# Mutating a minibinder against a Brachyspira repeat protein

The starting design is a 93-residue minibinder that lays its loops and β-strands across the helices of its target, a tetratricopeptide repeat-containing protein from Brachyspira.

Target sequence: MNDNLIDIKNLAKQKFNLSLYKDVVDIINNFLNDFRNCSDSEIYYIRGLANQELKLYENAIDDYDKAIKLNSNDEKMYYLRALSKFQLGLFEEAIRDYNKFIEFNPNYVWAYNDRGNAKYNLGLYYDAIEDYNKAIELKPDNELAYHNMANAKYNIGLYEEAIKDYNKVLELNPNANIVYCDKNNLKDINNDQ

Starting binder: MSEEERSLRPVPGKEVRDEDGNVVANVFENDEGYYLIIPRDPRVINVYRLDFELTDEQLEEIYEAYEEEDDDEELDERLRELLREFLREYEEQ

The two are predicted to dock like this:
């Protein structure tokens, strides 16, 4: 029983590393159909990650809920659940999960940026700016946080400040996601292959 | 060139907001060109640098694409197609 669980998890991880996310879900679903009372939080974590990659965000949240119920001190589950909640537009719920993760990891740059994004989508622009500023304090060359802060500032009429932040983005990453409309072709230097 | 020449300046009348007052599109310029910013997907920096100025009609077409496309990747692809068409129109003048 435990050896079968270990083997299933190892196979699921191998499939996940090959980006075969549907196979991950199918393997775990088949195992859990035979073992409905599985108390292993990692199997739900693995399935949650695969469901998230498949953009099945409701299913991912259900998996993270089960993982949290089995181990409420595994802080990465709150962050992952917040990311899936964000994708579903459940921004207030995502903020609560980001808050829980930040309690454990107060210096994790991406959590402040992502919580700021949830606040931005609620129109809570001043609160979003505070989070983006914290992300920049922790990583001063965070061009995404400057960009998102500029967007928030522009929405609330802080135009001169927003322009300074947009200029900072161009200074930090002059080639980020820029479509060049030249006389021959449009090109995206990031990934237009 | 100086920092002022490279600094972005808003292009008058080229801000687009939706009915709720949220910014859909901004256009800025500096001595290197024009910059269209679509602040929809906060996970990426979407800036479209243009060697030509967008017309008000072209901005309306961008707004229509924004309103019609719920998927961020489909919107990006559609915006690239529109910008290619606008560039061709500009060059034919």

Binder residues L8, P10 and F28 cover a largely hydrophobic patch formed by target Y154, I163, Y166 and L170. A binder loop carrying P39, P42 and I45 follows a more polar surface around target H147, N148 and N151. The binder's fourth strand pairs with the backbone of target N177, V179 and C181, and its second helix rests nearby.

Every structure here, and every gain, loss or lack of change in binding, is a computational estimate rather than a measurement. Each round mutates the best design so far, called the parent, and is judged against it.

## Round 1: L8->K

Predicted affinity for the L8->K variant goes down. In the parent, this loop leucine lies against target Y166 and L170, while its backbone hydrogen-bonds to target N167. The variant cannot be placed reliably on the target, perhaps because a charged side chain is costly to bury there.

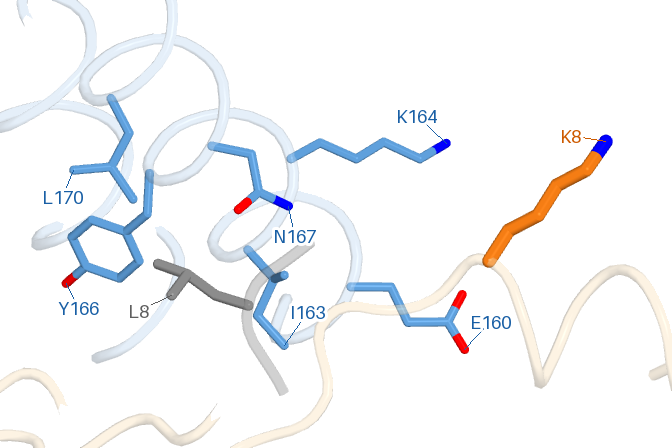
L8->K laid onto the parent's pose, with the old side chain gray, the new one orange, and target residues including Y166, N167 and L170 blue. Here and below, any dashes link polar atoms that lie close in one sampled model; the text follows the consensus of the predictions, so the two can differ.

## Round 2: L8->V

In the L8->V variant, the modelled interaction with the target is weakened, and no dependable pose emerges. Valine is still hydrophobic, but it is shorter and branches closer to the backbone. Reaching target Y166 and L170 therefore seems to depend on leucine's shape as well as its nonpolar character.

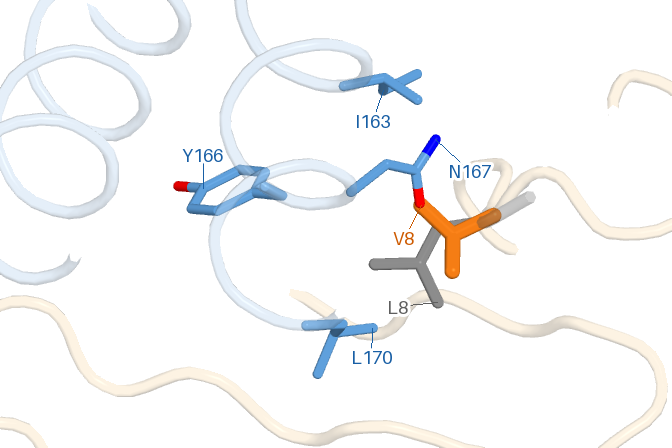
L8->V laid onto the parent's pose, beside target I163, Y166, N167 and L170.

## Round 3: I45->P

The computed binding call for I45->P is a loss. Binder I45 nestles among target E143, L144, H147 and V169 and makes a backbone hydrogen bond to target N177. Proline has less reach, lacks an amide hydrogen and constrains the loop. Any of these could matter, but the variant's placement is too uncertain to tell.

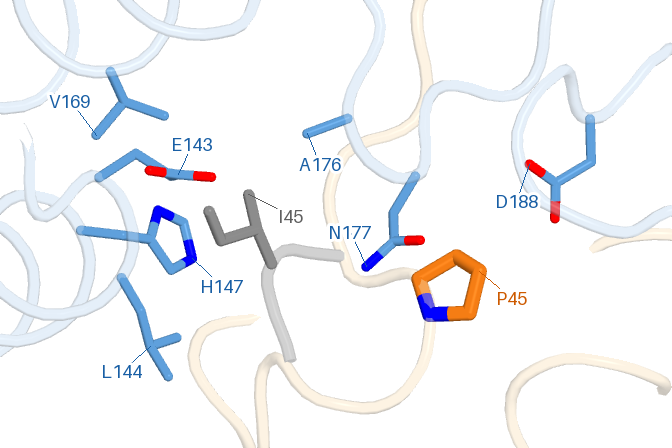
I45->P laid onto the parent's pose, among target E143, L144, H147, V169 and N177.

## Round 4: L8->Q and F28->M

The mutations are L8->Q and F28->M, and the predicted hold on the target is looser. Glutamine brings a polar amide to the leucine site, while methionine replaces the ring that meets target Y154, I163 and Y166. The pose is unresolved, and neither mutation can be blamed alone.

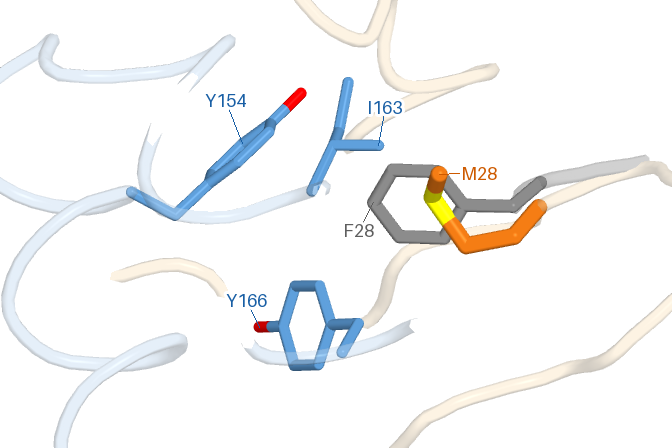
F28->M laid onto the parent's pose, with target Y154, I163 and Y166.

## Round 5: P42->G

Predicted affinity falls with P42->G. Binder P42 touches target N117, and its backbone hydrogen-bonds to target N148. Glycine removes the ring and frees the backbone, which may leave the loop less ready to make that bond. No reliable binding arrangement is found.

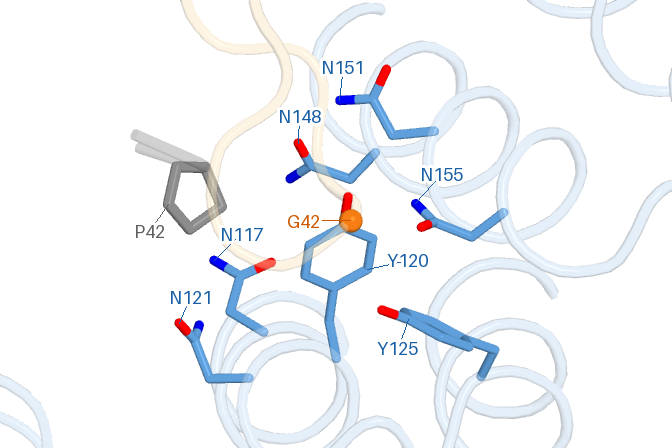
P42->G laid onto the parent's pose, near target N117, Y120, N121 and N148.

## Round 6: N46->K

In the N46->K variant, the predicted interaction is strengthened. The asparagine, on the binder's fourth strand, only grazes target H147 and N177. The longer, positively charged lysine forms a salt bridge with target D192, a plausible source of the gain at a position with little to lose. This variant becomes the parent.

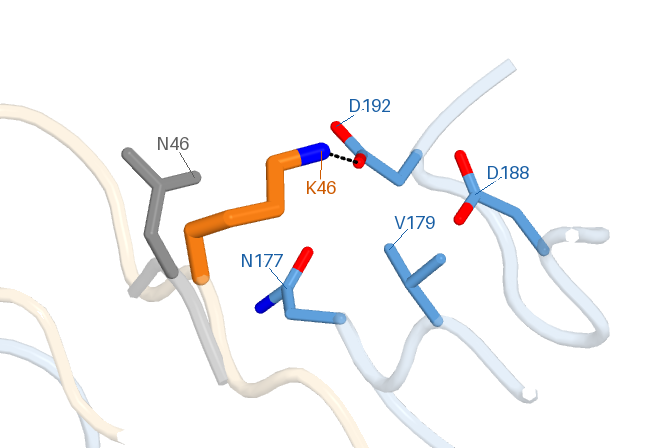
N46->K with target N177, V179, D188 and D192.

## Round 7: R6->W

The computed call for R6->W is a large loss of binding. Binder R6 sits in a loop and makes only glancing contact with target N167 and L170, yet a bulky aromatic replacement leaves no trustworthy pose. These light contacts do not explain so large an effect.

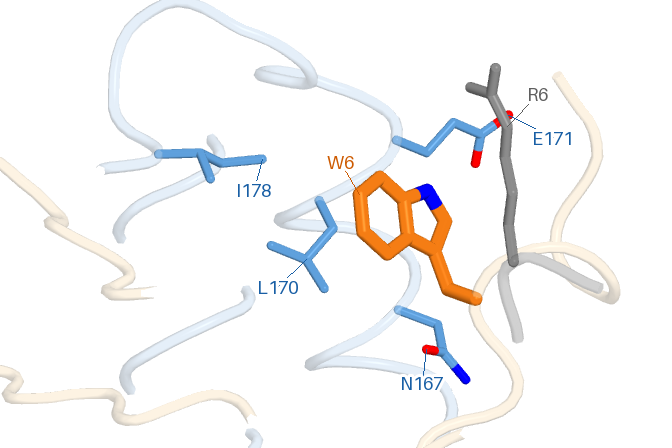
R6->W with target N167, L170, E171 and I178.

## Round 8: F28->V

With F28->V, the binder's expected hold is far looser. From the second strand, phenylalanine spans target Y154, I163 and Y166. The variant has no well-defined placement, and the likely reason is that valine is too small to cover the same surface.

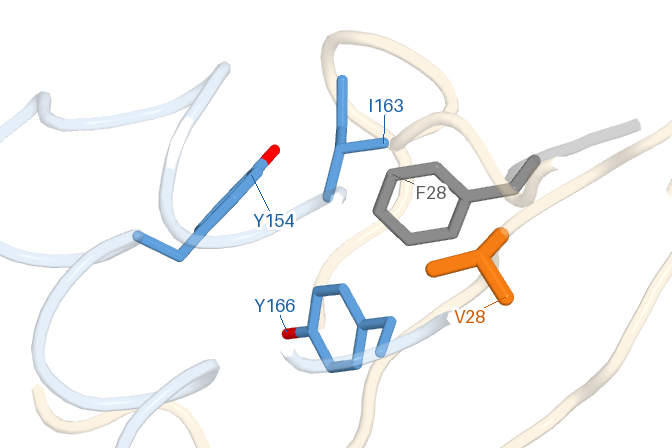
F28->V with target Y154, I163 and Y166.

## Round 9: S7->L and P39->L

Predicted affinity drops sharply when S7->L and P39->L are combined. In this parent, binder S7 merely brushes target N167, while binder P39 rests on target N151. Both loops gain bulk, and one loses a proline that may set its shape. The pose is uncertain, and the two effects cannot be separated.

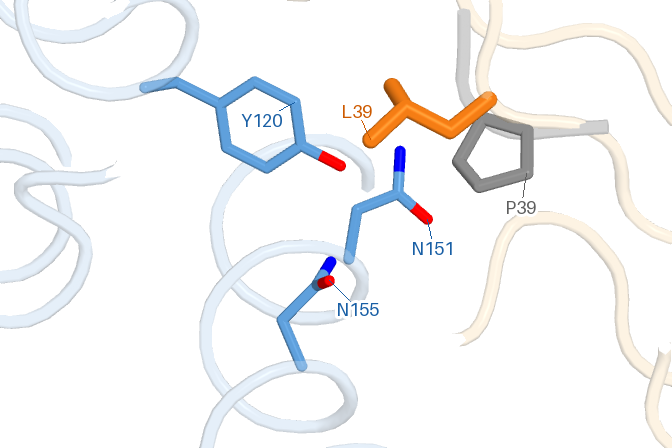
P39->L laid onto the parent's pose, near target Y120, N151 and N155.

## Round 10: P42->G

When P42->G is made in the K46 parent, the modelled interaction is greatly weakened. Proline again contacts target N117 and bonds through its backbone to target N148, and the glycine variant again lacks a convincing pose. The added salt bridge apparently cannot compensate.

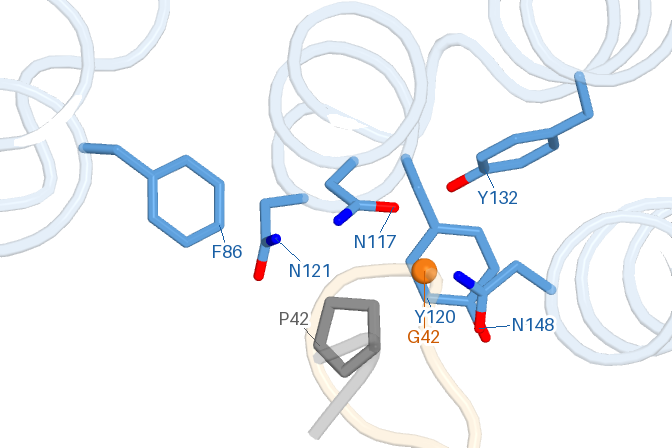
P42->G laid onto the parent's pose, near target F86, N117, Y120 and N148.

## Round 11: R17->K

The binding prediction for R17->K is a loss. Arginine, on the binder's first strand, hydrogen-bonds to the backbone of target Y154 and N155, whereas lysine only skims target Y159. Since the charge is unchanged, arginine's reach and branched hydrogen-bonding group probably make the difference. Elsewhere, target C181 loses contact with binder F52 and L87 and meets binder L83 instead.

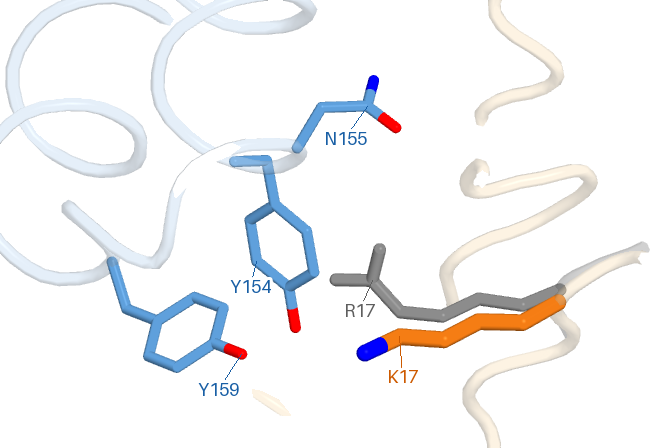
R17->K with target Y154, N155 and Y159.

## Round 12: R84->Y

The mutation is R84->Y, and the predicted hold is tighter. Both side chains reach from the binder's second helix to target L186, but an aromatic ring may suit that nonpolar neighbour better than charged arginine does. The gain comes even though binder F52 leaves target C181 and binder R80 loses its salt bridge to target D188. Y84 joins K46 in the parent.

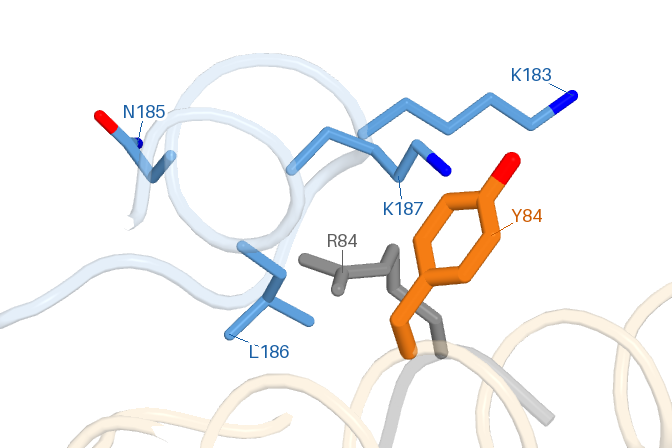
R84->Y with target K183, N185, L186 and K187.

## Round 13: L8->V

In the updated parent, L8->V severely weakens the computed interaction. Leucine here lies against target N167 and L170 and keeps its backbone bond to N167. The valine variant cannot be positioned with confidence, which supports the reading from round 2 that side-chain shape matters.

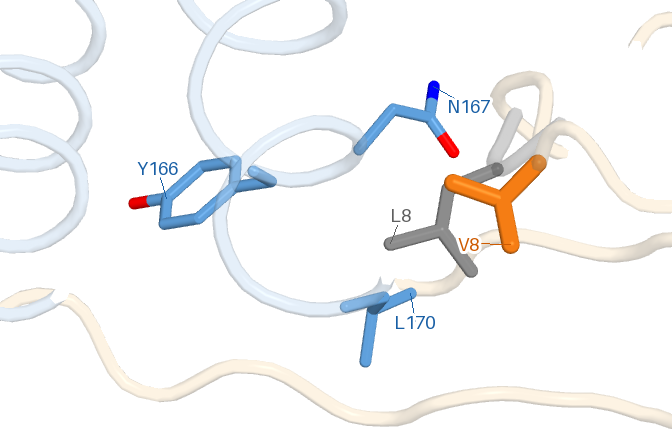
L8->V with target Y166, N167 and L170.

## Round 14: P39->D and L50->R

The computed call for P39->D with L50->R is a large loss of binding. In the parent, P39 meets target N151, and L50 on the fourth strand meets target C181. Both mutations put charge where a nonpolar side chain had packed. Either could be disruptive, and no clear pose remains to distinguish them.

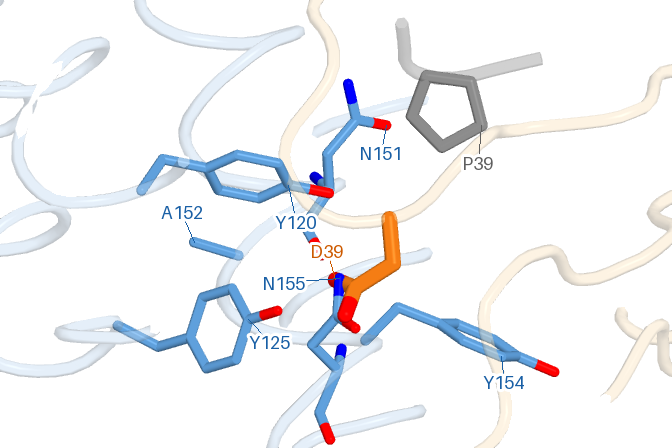
P39->D laid onto the parent's pose, near target Y120, N151, Y154 and N155.

## Round 15: S7->Y and I37->N

Predicted affinity rises sharply with S7->Y and I37->N together. Where serine scarcely reached target N167, tyrosine lies against target I163 and N167. On the third strand, isoleucine's packing against target Y166 gives way to asparagine's hydrogen bonds with target H147, N151 and Y166. An amide both donates and accepts hydrogen bonds, which plausibly suits this polar cluster.

Binder L8 also regains contact with target Y166, and binder R17 and N26 add hydrogen bonds to target Y159 and Y166, respectively. Binder I45 leaves target V169, and binder V47 loses its backbone bond to target N177. Neither mutation is tested alone, so the credit belongs to the pair, and both pass into the parent.

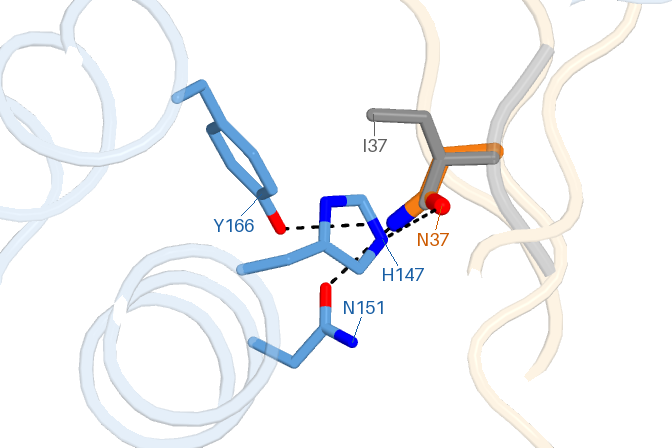
I37->N with target H147, N151 and Y166.

## Round 16: P39->M and P42->G

With P39->M and P42->G, the expected hold is much looser. In this parent, the two prolines contact target N117, Y120, N121 and N151, with backbone hydrogen bonds to target Y120 and N148. Replacing both probably relaxes a closely fitted loop, and no secure pose is found. Because P42->G is unfavorable alone in earlier parents, methionine's share is unknown.

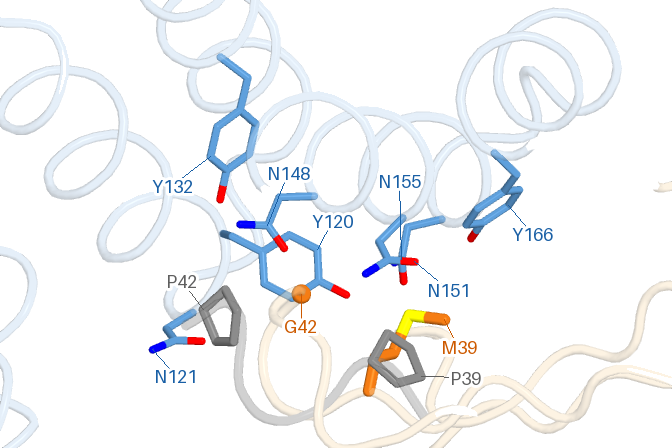
P39->M and P42->G laid onto the parent's pose, near target Y120, N121, N148 and N151.

## Round 17: L8->K and E91->G

Predicted affinity falls steeply with L8->K and E91->G. The parent's L8 contacts target Y166, N167 and L170, while its E91, on the second helix, forms a salt bridge with target K183. Neither replacement keeps a consistent target contact. Binder N30, Y35 and N37 pick up contacts as binder Y7, P10 and E15 lose them, suggesting a shifted interface. Round 1 implicates the lysine, but glycine's contribution is not isolated.

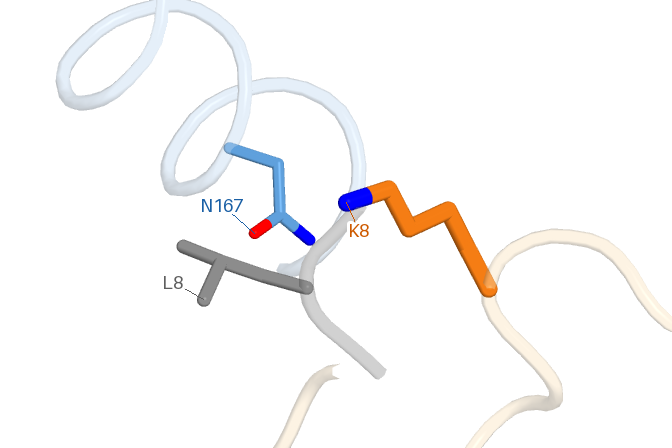
L8->K near target N167, with the parent laid onto the variant's pose.

## Round 18: N26->F and F28->Y

In the variant with N26->F and F28->Y, the modelled interaction is weakened. On the second strand, F26 touches target Y154 and Y166 but cannot make asparagine's hydrogen bond to Y166. Binder Y28 keeps target I163 and Y166 but loses Y154. Binder N37 also loses its bond to target H147, and both loop prolines lose target Y120. New contacts from binder K46, V47 and Y84 apparently do not offset this, and the cost cannot be assigned to either mutation alone.

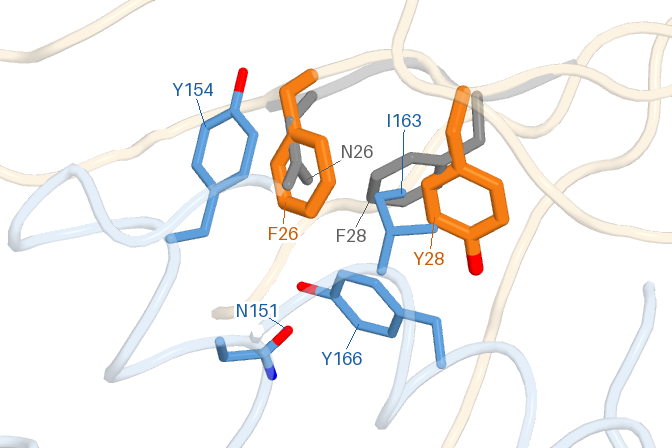
N26->F and F28->Y with target N151, Y154, I163 and Y166.

## The resulting design

The best design is the variant from round 15. It carries S7->Y, I37->N, N46->K and R84->Y, has a confidently modelled interface, and is predicted to bind far better than the starting design.

Final binder: MSEEERYLRPVPGKEVRDEDGNVVANVFENDEGYYLNIPRDPRVIKVYRLDFELTDEQLEEIYEAYEEEDDDEELDERLRELLYEFLREYEEQ

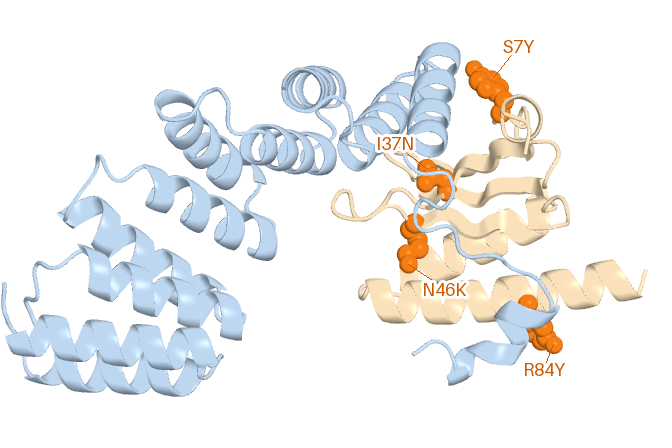
The whole final complex, with the target pale blue, the binder pale orange, and side chains that differ from the start as orange spheres.

## What this target wants from a binder

On the patch around target Y154, I163, Y166 and L170, the predictions favor leucine at binder position 8 and phenylalanine at 28. They also favor the combination of tyrosine at 7, which extends the packing, and asparagine at 37, which hydrogen-bonds to target H147, N151 and Y166. At binder position 17, arginine is preferred to lysine for reaching the target backbone.

In the binder loop, the predictions favor proline at 42 and isoleucine at 45. Keeping P39 is prudent, although it is never mutated alone. Binder V47 and R49 supply backbone pairing with target V179 and C181, and tyrosine is preferred to arginine at binder position 84, beside target L186. Lysine is favored at binder position 46, though its salt bridge is not among the final modelled contacts.

The predictions argue against charge at binder position 8, valine at 8 or 28, glycine at 42, proline at 45 and tryptophan at 6. Overall, they favor keeping the fitted hydrophobic side chains and loop prolines, and adding polar groups where the target offers partners for them.